Researcher: The target is AlpA, a putative DNA-binding transcriptional regulator from Actinomycetes: MAAATKSRPRPGYANTDQAAAYLGVAKQTLANWRSTGRGPKFSRRGRVVRYRWADLDAWMAGEQR

The starting binder is an antibody Fv: VH: QVQLVQSGSELKKPGASVKVSCKASEYTFKYYVINWVKQAPGQGFEWMGWIFTYFGSETYAQGFTGRFVFSLDTSVSTAYLQISSLKAEDTATYYCANRYESYFQYWGQGTTVTVSS VL: DVVMTQTPPSLPVNPGEPASISCRSSQSLLSSDGITVLHWYLQKPGQSPQLLIYKVSNRASGVPDRFSGSGSGTDFTLKISWVEAEDVGVYFCSQRRLIRTTFGGGTKLEIK

Backbone model:
């Protein structure tokens, strides 16, 4: 049985540190997911990686099913 | 070293409300996630959910989506658990804990809420 | 949901003897990046829980060498190579593979 998640949408972007803390994974886990095509949707501009808060919420919702 | 200091134990009647506080050292808020855990008398642990301290986003475990509310006061580095319409089954010790990655690194000392007629 | 099953529920041990606690999960605890999200906590009598071992085998700060963790996949073990009086309490395994944290039912270690 999946956990019930209740959160409010937030506009804007998280950096990798914030996303890792929010999801409860190591930063290296997010990096590995980015390189293997897994994990939440992200965007990259140069060396800067960022995640929309809504995409992090969607990822967690999808993992609960 | 991180410390989480919880408010004192409370005796309540059915139908009342209680608000448990969990004050963190400034270093604890660097982790951004405070979890709440219930331990009924003589029983194991039941995860209740967490609050993301960066912007107060809450996640509740199933079974804790009703009468239970997590909140923050970031000006005093404090998280709160409020339980409304208290029932006898809410009698338990409630812990706050910071999450680092997938584990709870530091725990508060616990707050015992006793609900009796 | 991931179910965590601990055995035994009670473990009486003479001082100086070894102890072994088993924790099994209903699903693999290996994440996609090779990290296994299995942790152990100790709750000494009258105290709050404290982190004992994280990520299967890593001892938390201040935890003596006589504690060790092992296992993979769905089968995990906490060992105490010799039990001391200060080791009494309830040991819990936990996991957080996705969003939810779930705990084992606990193992009460007692001195005979």
């Amino acid at each position: 049985m999946a956990a019930a998640t209740k959160s409010r949408p937030r506009p804007g972007y998280a950096n990798t540190d914030q996303a890792a803390a929010y999801l409860g994974v190591a930063k290296q886990t997010l990096a590995n997911w980015r390189s293997t095509g897994r994990g939440p949707k992200f965007s990259r501009r140069g060396r800067v990686v960022r995640y929309r808060w809504a995409d992090l919420d969607a990822w967690m919702a999808g993992e609960q099913r | 070293q991180v410390q989480l200091v919880q408010s004192g134990s409370e005796l309540k009647k059915p139908g009342a409300s209680v608000k448990v506080s969990c004050k963190a050292s400034e270093y604890t808020f660097k982790y951004y996630v405070i979890n709440w855990v219930k331990q009924a008398p003589g029983q194991g642990f039941e995860w209740m959910g967490w609050i993301f301290t960066y912007f107060g986003s809450e996640t509740y475990a199933q079974g804790f989506t009703g009468r239970f509310v997590f909140s923050l006061d970031t000006s005093v580095s404090t998280a709160y658990l409020q339980i409304s319409s208290l029932k006898a089954e809410d009698t338990a010790t409630y812990y706050c804990a910071n999450r680092y990655e997938s584990y709870f690194q530091y725990w508060g000392q616990g707050t015992t809420v006793t609900v009796s007629s | 949901d991931v179910v965590m099953t601990q055995t035994p529920p009670s473990l009486p041990v003479n001082p100086g003897e070894p102890a072994s606690i088993s924790c099994r999960s209903s699903q693999s605890l290996l994440s996609s990046d090779g990290i296994t999200v299995l942790h152990w906590y100790l709750q000494k009598p009258g105290q709050s829980p404290q982190l004992l071992i994280y990520k299967v085998s890593n001892r938390a700060s201040g935890v003596p060498d006589r504690f060790s963790g092992s296992g993979s996949g769905t089968d995990f073990t906490l060992k105490i190579s010799w039990v001391e009086a200060e080791d009494v309490g309830v040991y819990f395994c936990s996991q957080r593979r996705l969003i939810r944290t779930t705990f084992g039912g606990g193992t009460k270690l007692e001195i005979k």

How does it sit?

Modeller: All structures and effects on binding here are model predictions, with no assay behind them. Numbering is sequential along the heavy chain (HC), light chain (LC) and target.

In CDR-H2, HC W50, F52, Y54 and F55 cover a patch that includes target Y22, W53 and M60. HC R99 hydrogen-bonds to the backbone of target A21 and Y22, and LC R96 to that of target L23. LC D33 hydrogen-bonds to target T29, and LC I99 lies against target M60 and Q64. The best design so far is our reference, beginning with this one.

Researcher: Is the HC Y54R/LC L98I variant predicted to bind tighter or looser than the reference?

Modeller: Looser, so we drop it. HC Y54 rests on target Q18 and W53, while LC L98 only grazes target E63. The variant has no reliable pose. Trading an aromatic ring for a flexible charge beside tryptophan may be costly, but the mutations are not separated.

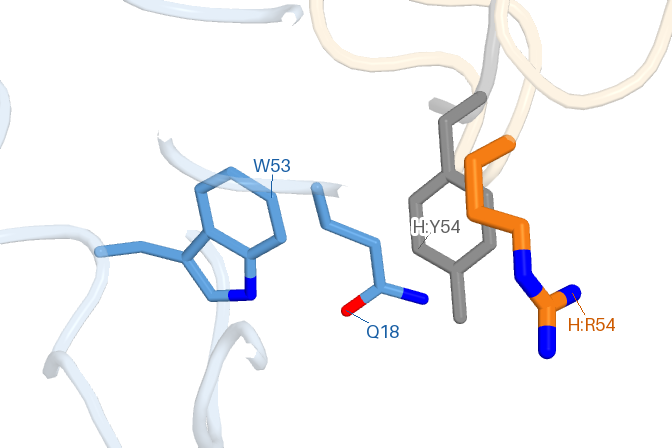
HC Y54R with target Q18 and W53; close-ups show the old side chain gray, the new one orange and target residues blue. Throughout, dashed lines are the polar contacts of just the one model drawn; only those that persist from model to model count as bonds in the text.

Researcher: Would HC T53V/LC S32P leave predicted binding unaffected?

Modeller: No, it would drop. HC T53 has no lasting target contact, and LC S32 brushes target W33 and R38. Both lose a hydroxyl, and proline constrains the backbone. Either could disturb a loop, but the pose is too uncertain to tell.

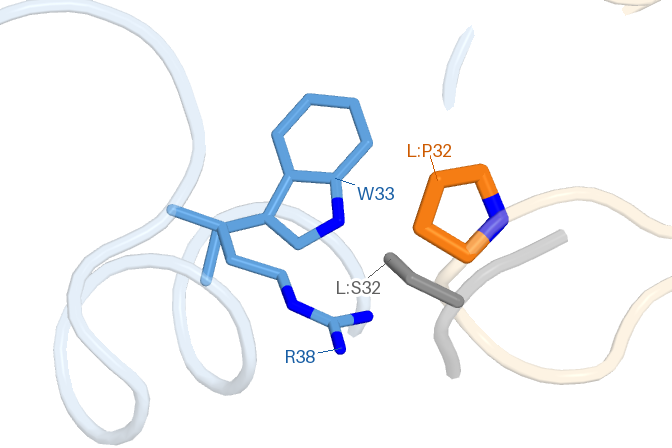
LC S32P with target W33 and R38.

Researcher: How does HC V33Y/HC R99L/LC L98M compare with the reference?

Modeller: Its predicted affinity falls short, again without a dependable pose. HC V33 and LC L98 make only glancing contacts. Leucine cannot replace the hydrogen bonds from HC R99 to the backbone of target A21 and Y22, which makes that mutation a plausible, unproven cause.

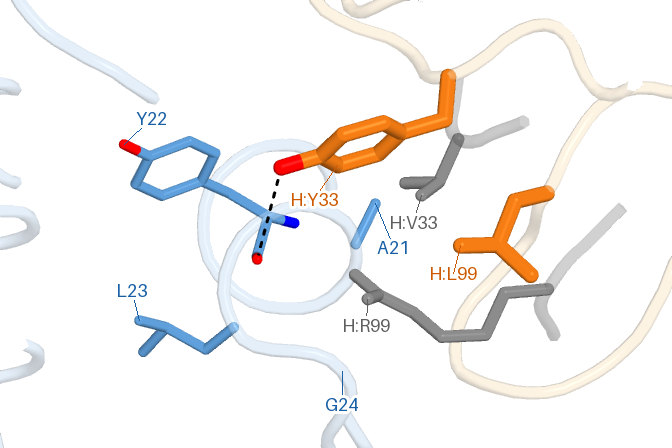
HC V33Y and R99L with target A21, Y22, L23 and G24.

Researcher: Claim: HC E58T/LC L98G is a better binder in the model. Agree or disagree?

Modeller: Agree, it is predicted to bind better and becomes the reference. HC 58 gives up faint contact with target K6, S7 and R8, while LC G98 skims target M60, E63 and Q64. The pose shifts: LC S32 now hydrogen-bonds to target E63, and the backbones of LC I99 and R100 to target Q64. Glycine may let CDR-L3 settle against this helix, though either mutation could be responsible.

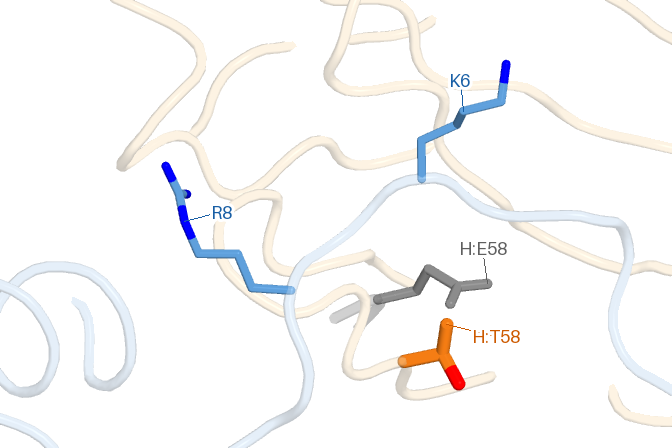
HC E58T with target K6 and R8.

Researcher: Does LC I99L improve predicted affinity?

Modeller: No, it drops. Isoleucine packs against target M60 and A61, whereas leucine keeps only M60, and the backbone hydrogen bonds from LC 99 and R100 to target Q64 disappear. The side chains are isomers, so I infer that the different branching unsettles the loop.

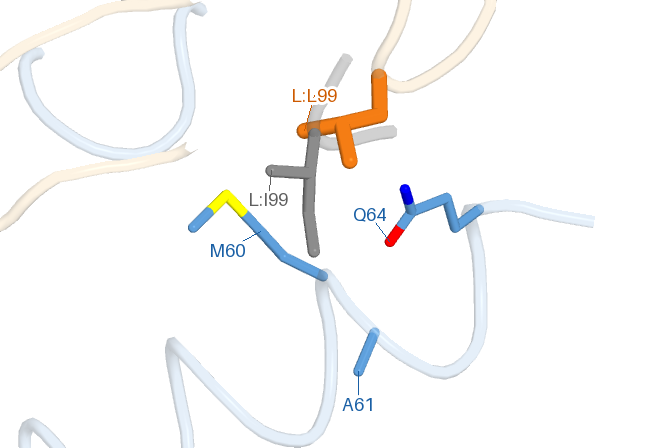
LC I99L with target M60, A61 and Q64.

Researcher: Is HC F55L expected to be tighter or looser?

Modeller: Tighter in the prediction, and it is carried forward. Phenylalanine in this CDR-H2 position touches target R8, R10, P11 and W53; leucine keeps R10 and W53. The lost contacts do not explain a gain, but a smaller side chain may fit more easily beside the tryptophan.

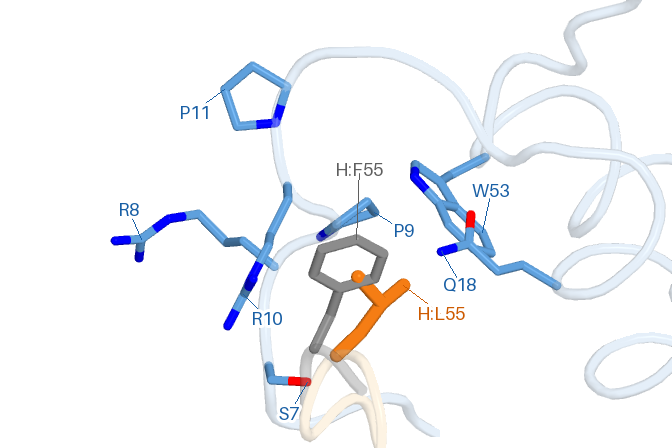
HC F55L with target R8, R10, P11 and W53.

Researcher: Would LC S32N leave modelled binding unchanged?

Modeller: No, it would fall sharply. This CDR-L1 serine hydrogen-bonds to target E63 and, through its backbone, to target R38. Asparagine loses R38 but bonds to E63 through both side chain and backbone, and packs against it and target W59. LC R97 also gains a salt bridge to E63. The interface looks richer, so contacts do not account for this large loss.

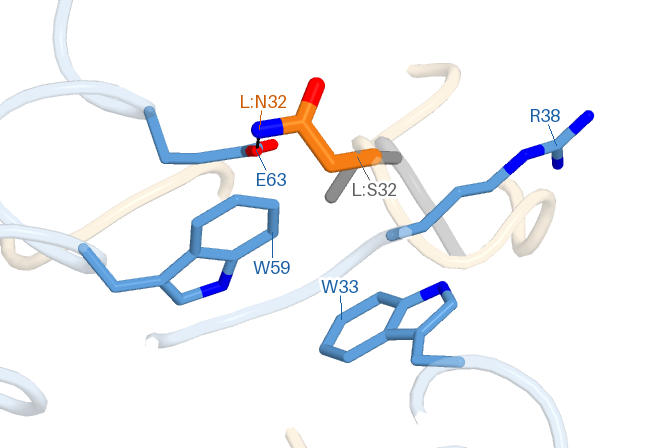
LC S32N with target W33, R38, W59 and E63.

Researcher: Where does HC L55V/LC S31K/LC G98I stand against the reference?

Modeller: It is predicted to fall short. HC V55 retains target R10 and W53, LC K31 turns a faint contact with target E63 into a salt bridge, and LC I98 meets target Q64. However, LC R100 loses its hold on Q64, and HC W50 leaves target Y22. Restoring bulk at LC 98 may displace the loop, though that mutation is not isolated.

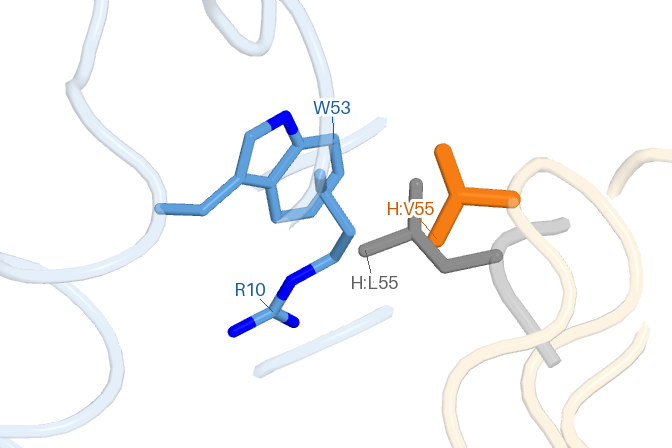
HC L55V with target R10 and W53.

Researcher: Claim: HC T59F binds better in the model. Agree?

Modeller: Disagree; it is predicted to be about equal, so the reference stays. Threonine has no stable contact, while phenylalanine reaches target Q64. The pose shifts, bringing HC E101 onto target V25 and A26 and restoring the LC D33 hydrogen bond to target T29. The bonds from LC S32 to target E63 and LC I99 to Q64 go, so gains and losses may cancel.

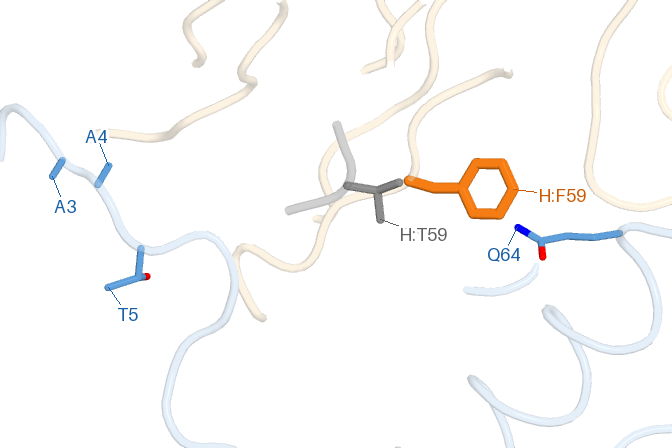
HC T59F with target A3, A4, T5 and Q64.

Researcher: Does HC L55T raise the computed affinity?

Modeller: Yes, it improves, giving a new reference. Leucine touches target R10 and W53, threonine only W53. No new hydrogen bond appears, so my tentative reading is that a compact side chain, branched close to the backbone, suits this spot.

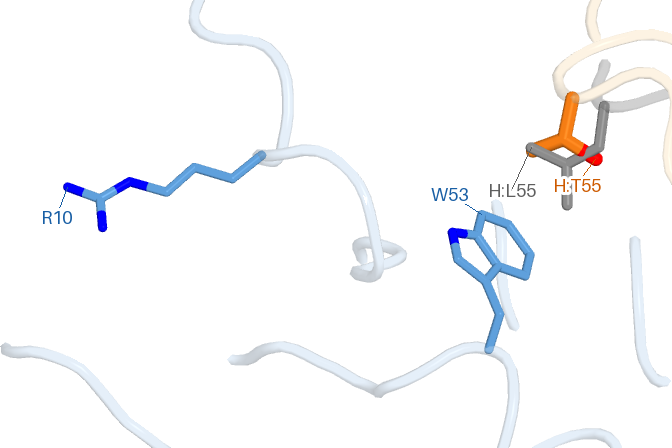
HC L55T with target R10 and W53.

Researcher: Is HC F29S/HC Y32A/LC I35V/LC R96F tighter or looser in the model?

Modeller: It is predicted to be tighter, and all four mutations are kept. The first three positions make no consistent target contact before or after. LC 96 trades its hydrogen bond to the target L23 backbone for packing against target G24, where the lack of a side chain leaves room for a ring.

The pose shifts, settling HC Y31 on target A21, HC S57 on target Y22 and HC E101 on target A26. LC R97 and I99 lose their hydrogen bonds to target E63 and Q64, respectively. No single mutation can take the credit.

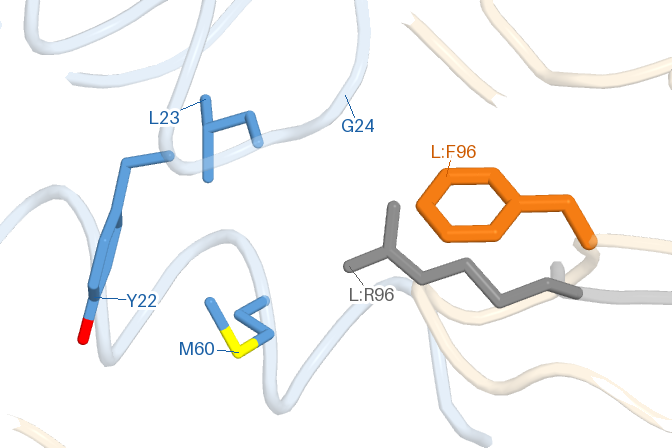
LC R96F with target Y22, L23, G24 and M60.

Researcher: Would LC S31G/V37S/I99G leave predicted binding as it is?

Modeller: No, it would rise, and this becomes the reference. LC 31 loses a slight contact with target E63, and LC 37 stays off the target. LC I99 lies on target L23 and M60, whereas glycine just brushes M60. The pose shifts again and LC F96 gains L23, perhaps using the vacated space. The effects are not separated, but this pose evidently needs no bulk at LC 99.

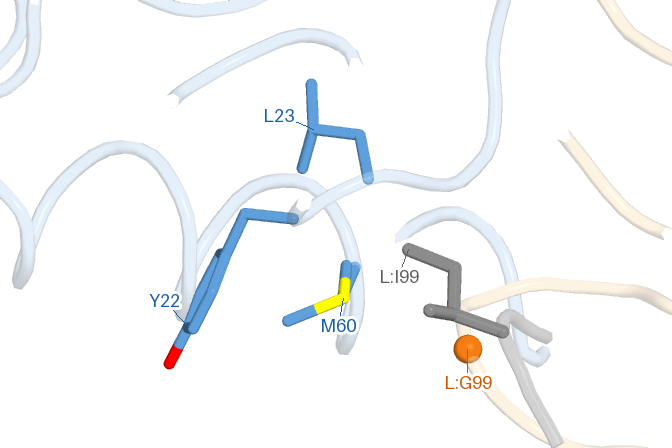
LC I99G with target Y22, L23 and M60.

Researcher: How does HC V33L compare?

Modeller: It closely matches the reference in predicted affinity and is not kept. The longer CDR-H1 side chain turns a marginal contact with target A21 into real packing, but alanine offers little surface to bury.

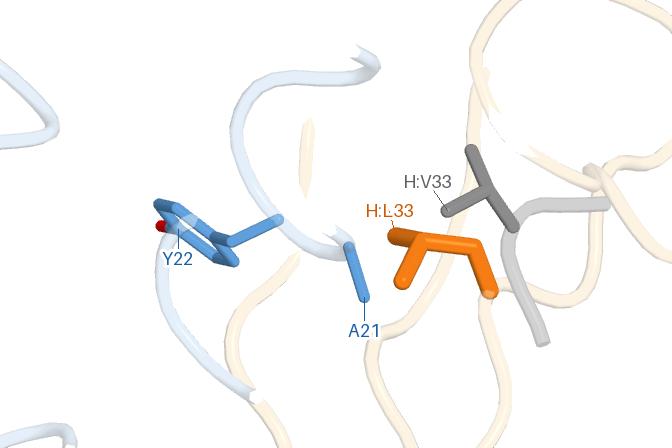
HC V33L with target A21 and Y22.

Researcher: Claim: LC S32M is the better predicted binder. Agree?

Modeller: Disagree; it comes out about equal, and serine stays. Methionine exchanges the hydrogen bond to target E63 for packing on target W59. That bond therefore looks replaceable, and size alone is unlikely to explain the earlier asparagine result.

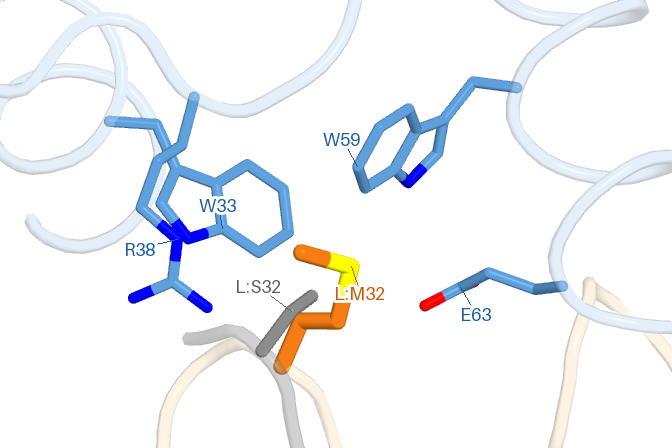
LC S32M with target W33, R38, W59 and E63.

Researcher: Does HC Y31D/LC D33S/LC F96Y improve modelled affinity?

Modeller: No, it holds steady, and none is adopted. HC 31 loses its hydrogen bonds to the backbone of target D17 and Q18, along with most of its packing. LC 33 keeps target W33 but loses T29. LC Y96 stays on target G24 and swaps packing on L23 for a bond to its backbone, while HC V33 gains target A21 and HC F52 target Q18. These changes may offset one another.

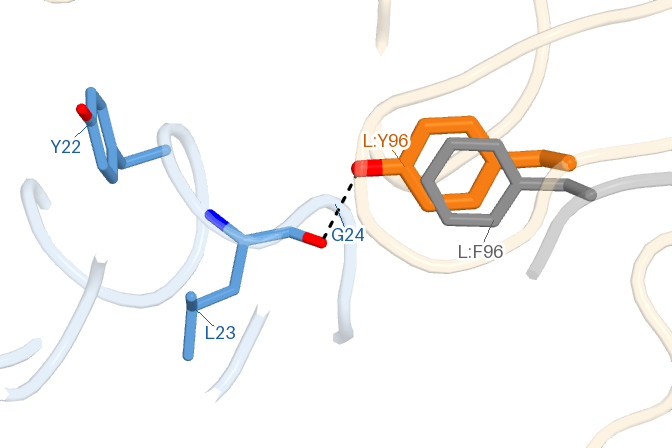
LC F96Y with target Y22, L23 and G24.

Researcher: Is HC T55V predicted to be tighter or looser?

Modeller: Neither; it matches the reference, which stays. Both residues rest on target W53. HC F52 gains target Q18 and A21, while HC Y31 loses A21 and HC S57 its hydrogen bond to target Y22. Valine has threonine's shape without the hydroxyl, suggesting that shape matters more. It also points to the LC mutations as the likelier problem in the earlier valine variant.

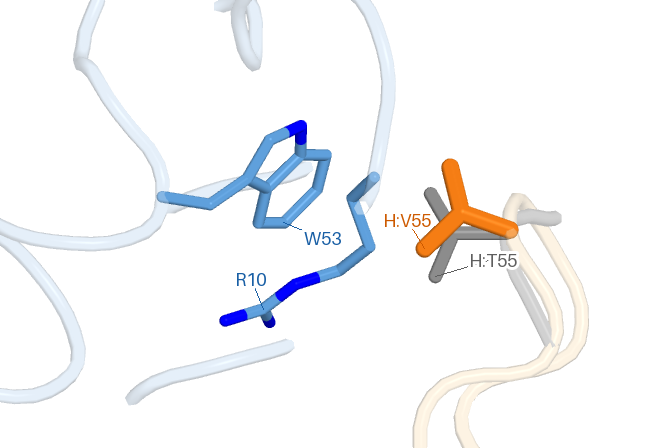
HC T55V with target R10 and W53, the old binder overlaid on the new pose.

Researcher: Would HC T55I leave computed binding unaffected?

Modeller: Yes, essentially, so threonine remains. Isoleucine keeps target W53 and adds a backbone hydrogen bond to target R8. Like threonine and valine, it branches at the beta carbon, which may be the useful feature.

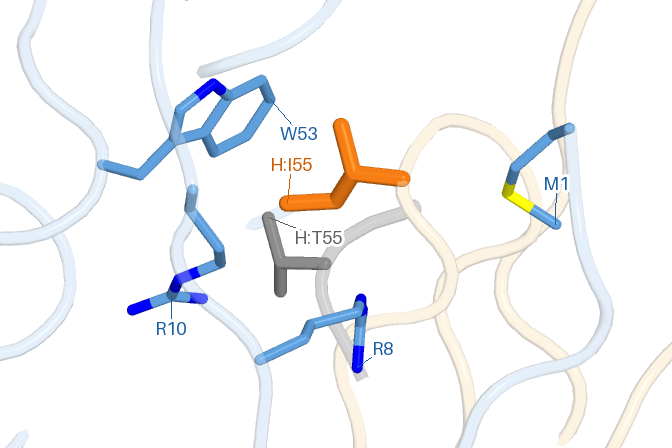
HC T55I with target M1, R8, R10 and W53.

Researcher: How does LC R97Y compare with the reference?

Modeller: It falls short in predicted affinity and is dropped. This CDR-L3 arginine lightly touches target E63, Q64 and R65; tyrosine grazes only E63, though HC E101 gains target V25. Such faint contacts explain little, but losing a positive charge near the glutamate may matter.

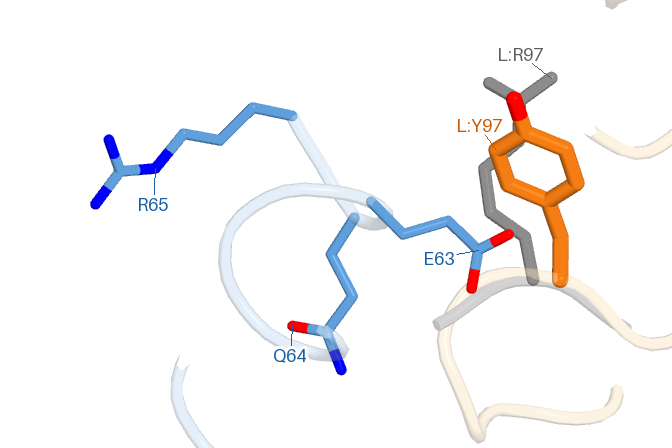
LC R97Y with target E63, Q64 and R65.

Researcher: Which design is best overall?

Modeller: The one carrying HC F29S/Y32A/F55T/E58T and LC S31G/I35V/V37S/R96F/L98G/I99G. It is predicted to bind far better than the start, with a confidently modelled interface. Its sequence is: VH: QVQLVQSGSELKKPGASVKVSCKASEYTSKYAVINWVKQAPGQGFEWMGWIFTYTGSTTYAQGFTGRFVFSLDTSVSTAYLQISSLKAEDTATYYCANRYESYFQYWGQGTTVTVSS VL: DVVMTQTPPSLPVNPGEPASISCRSSQSLLGSDGVTSLHWYLQKPGQSPQLLIYKVSNRASGVPDRFSGSGSGTDFTLKISWVEAEDVGVYFCSQFRGGRTTFGGGTKLEIK

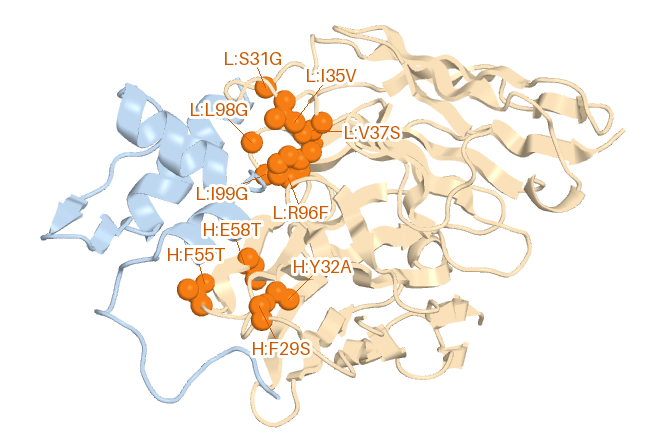
The whole final complex, with the target pale blue, the binder pale orange and side chains that differ from the start as orange spheres.

Researcher: What does this target want from a binder?

Modeller: The predictions favor aromatic cover for target Q18, Y22, W53 and M60, supplied by HC W50, F52 and Y54, with HC S57 hydrogen-bonding to Y22. At HC 55, beside W53, they favor threonine, valine or isoleucine over leucine or phenylalanine. That is the clearest preference from single mutations.

The backbone of target A21 and Y22 takes hydrogen bonds from HC R99, while a ring at LC 96 covers target L23 and G24. Near target M60, E63 and Q64, the favored designs have glycine at LC 98 and 99, although both arrive alongside other mutations. Arginine suits LC 97, and serine or methionine suits LC 32.

The predictions argue against LC S32N above all, then LC I99L and R97Y. Replacing HC Y54 or R99, or putting proline at LC 32, is suspect on the evidence of combined mutations only. Extra contacts alone are a poor guide here, since several predicted gains come with smaller side chains.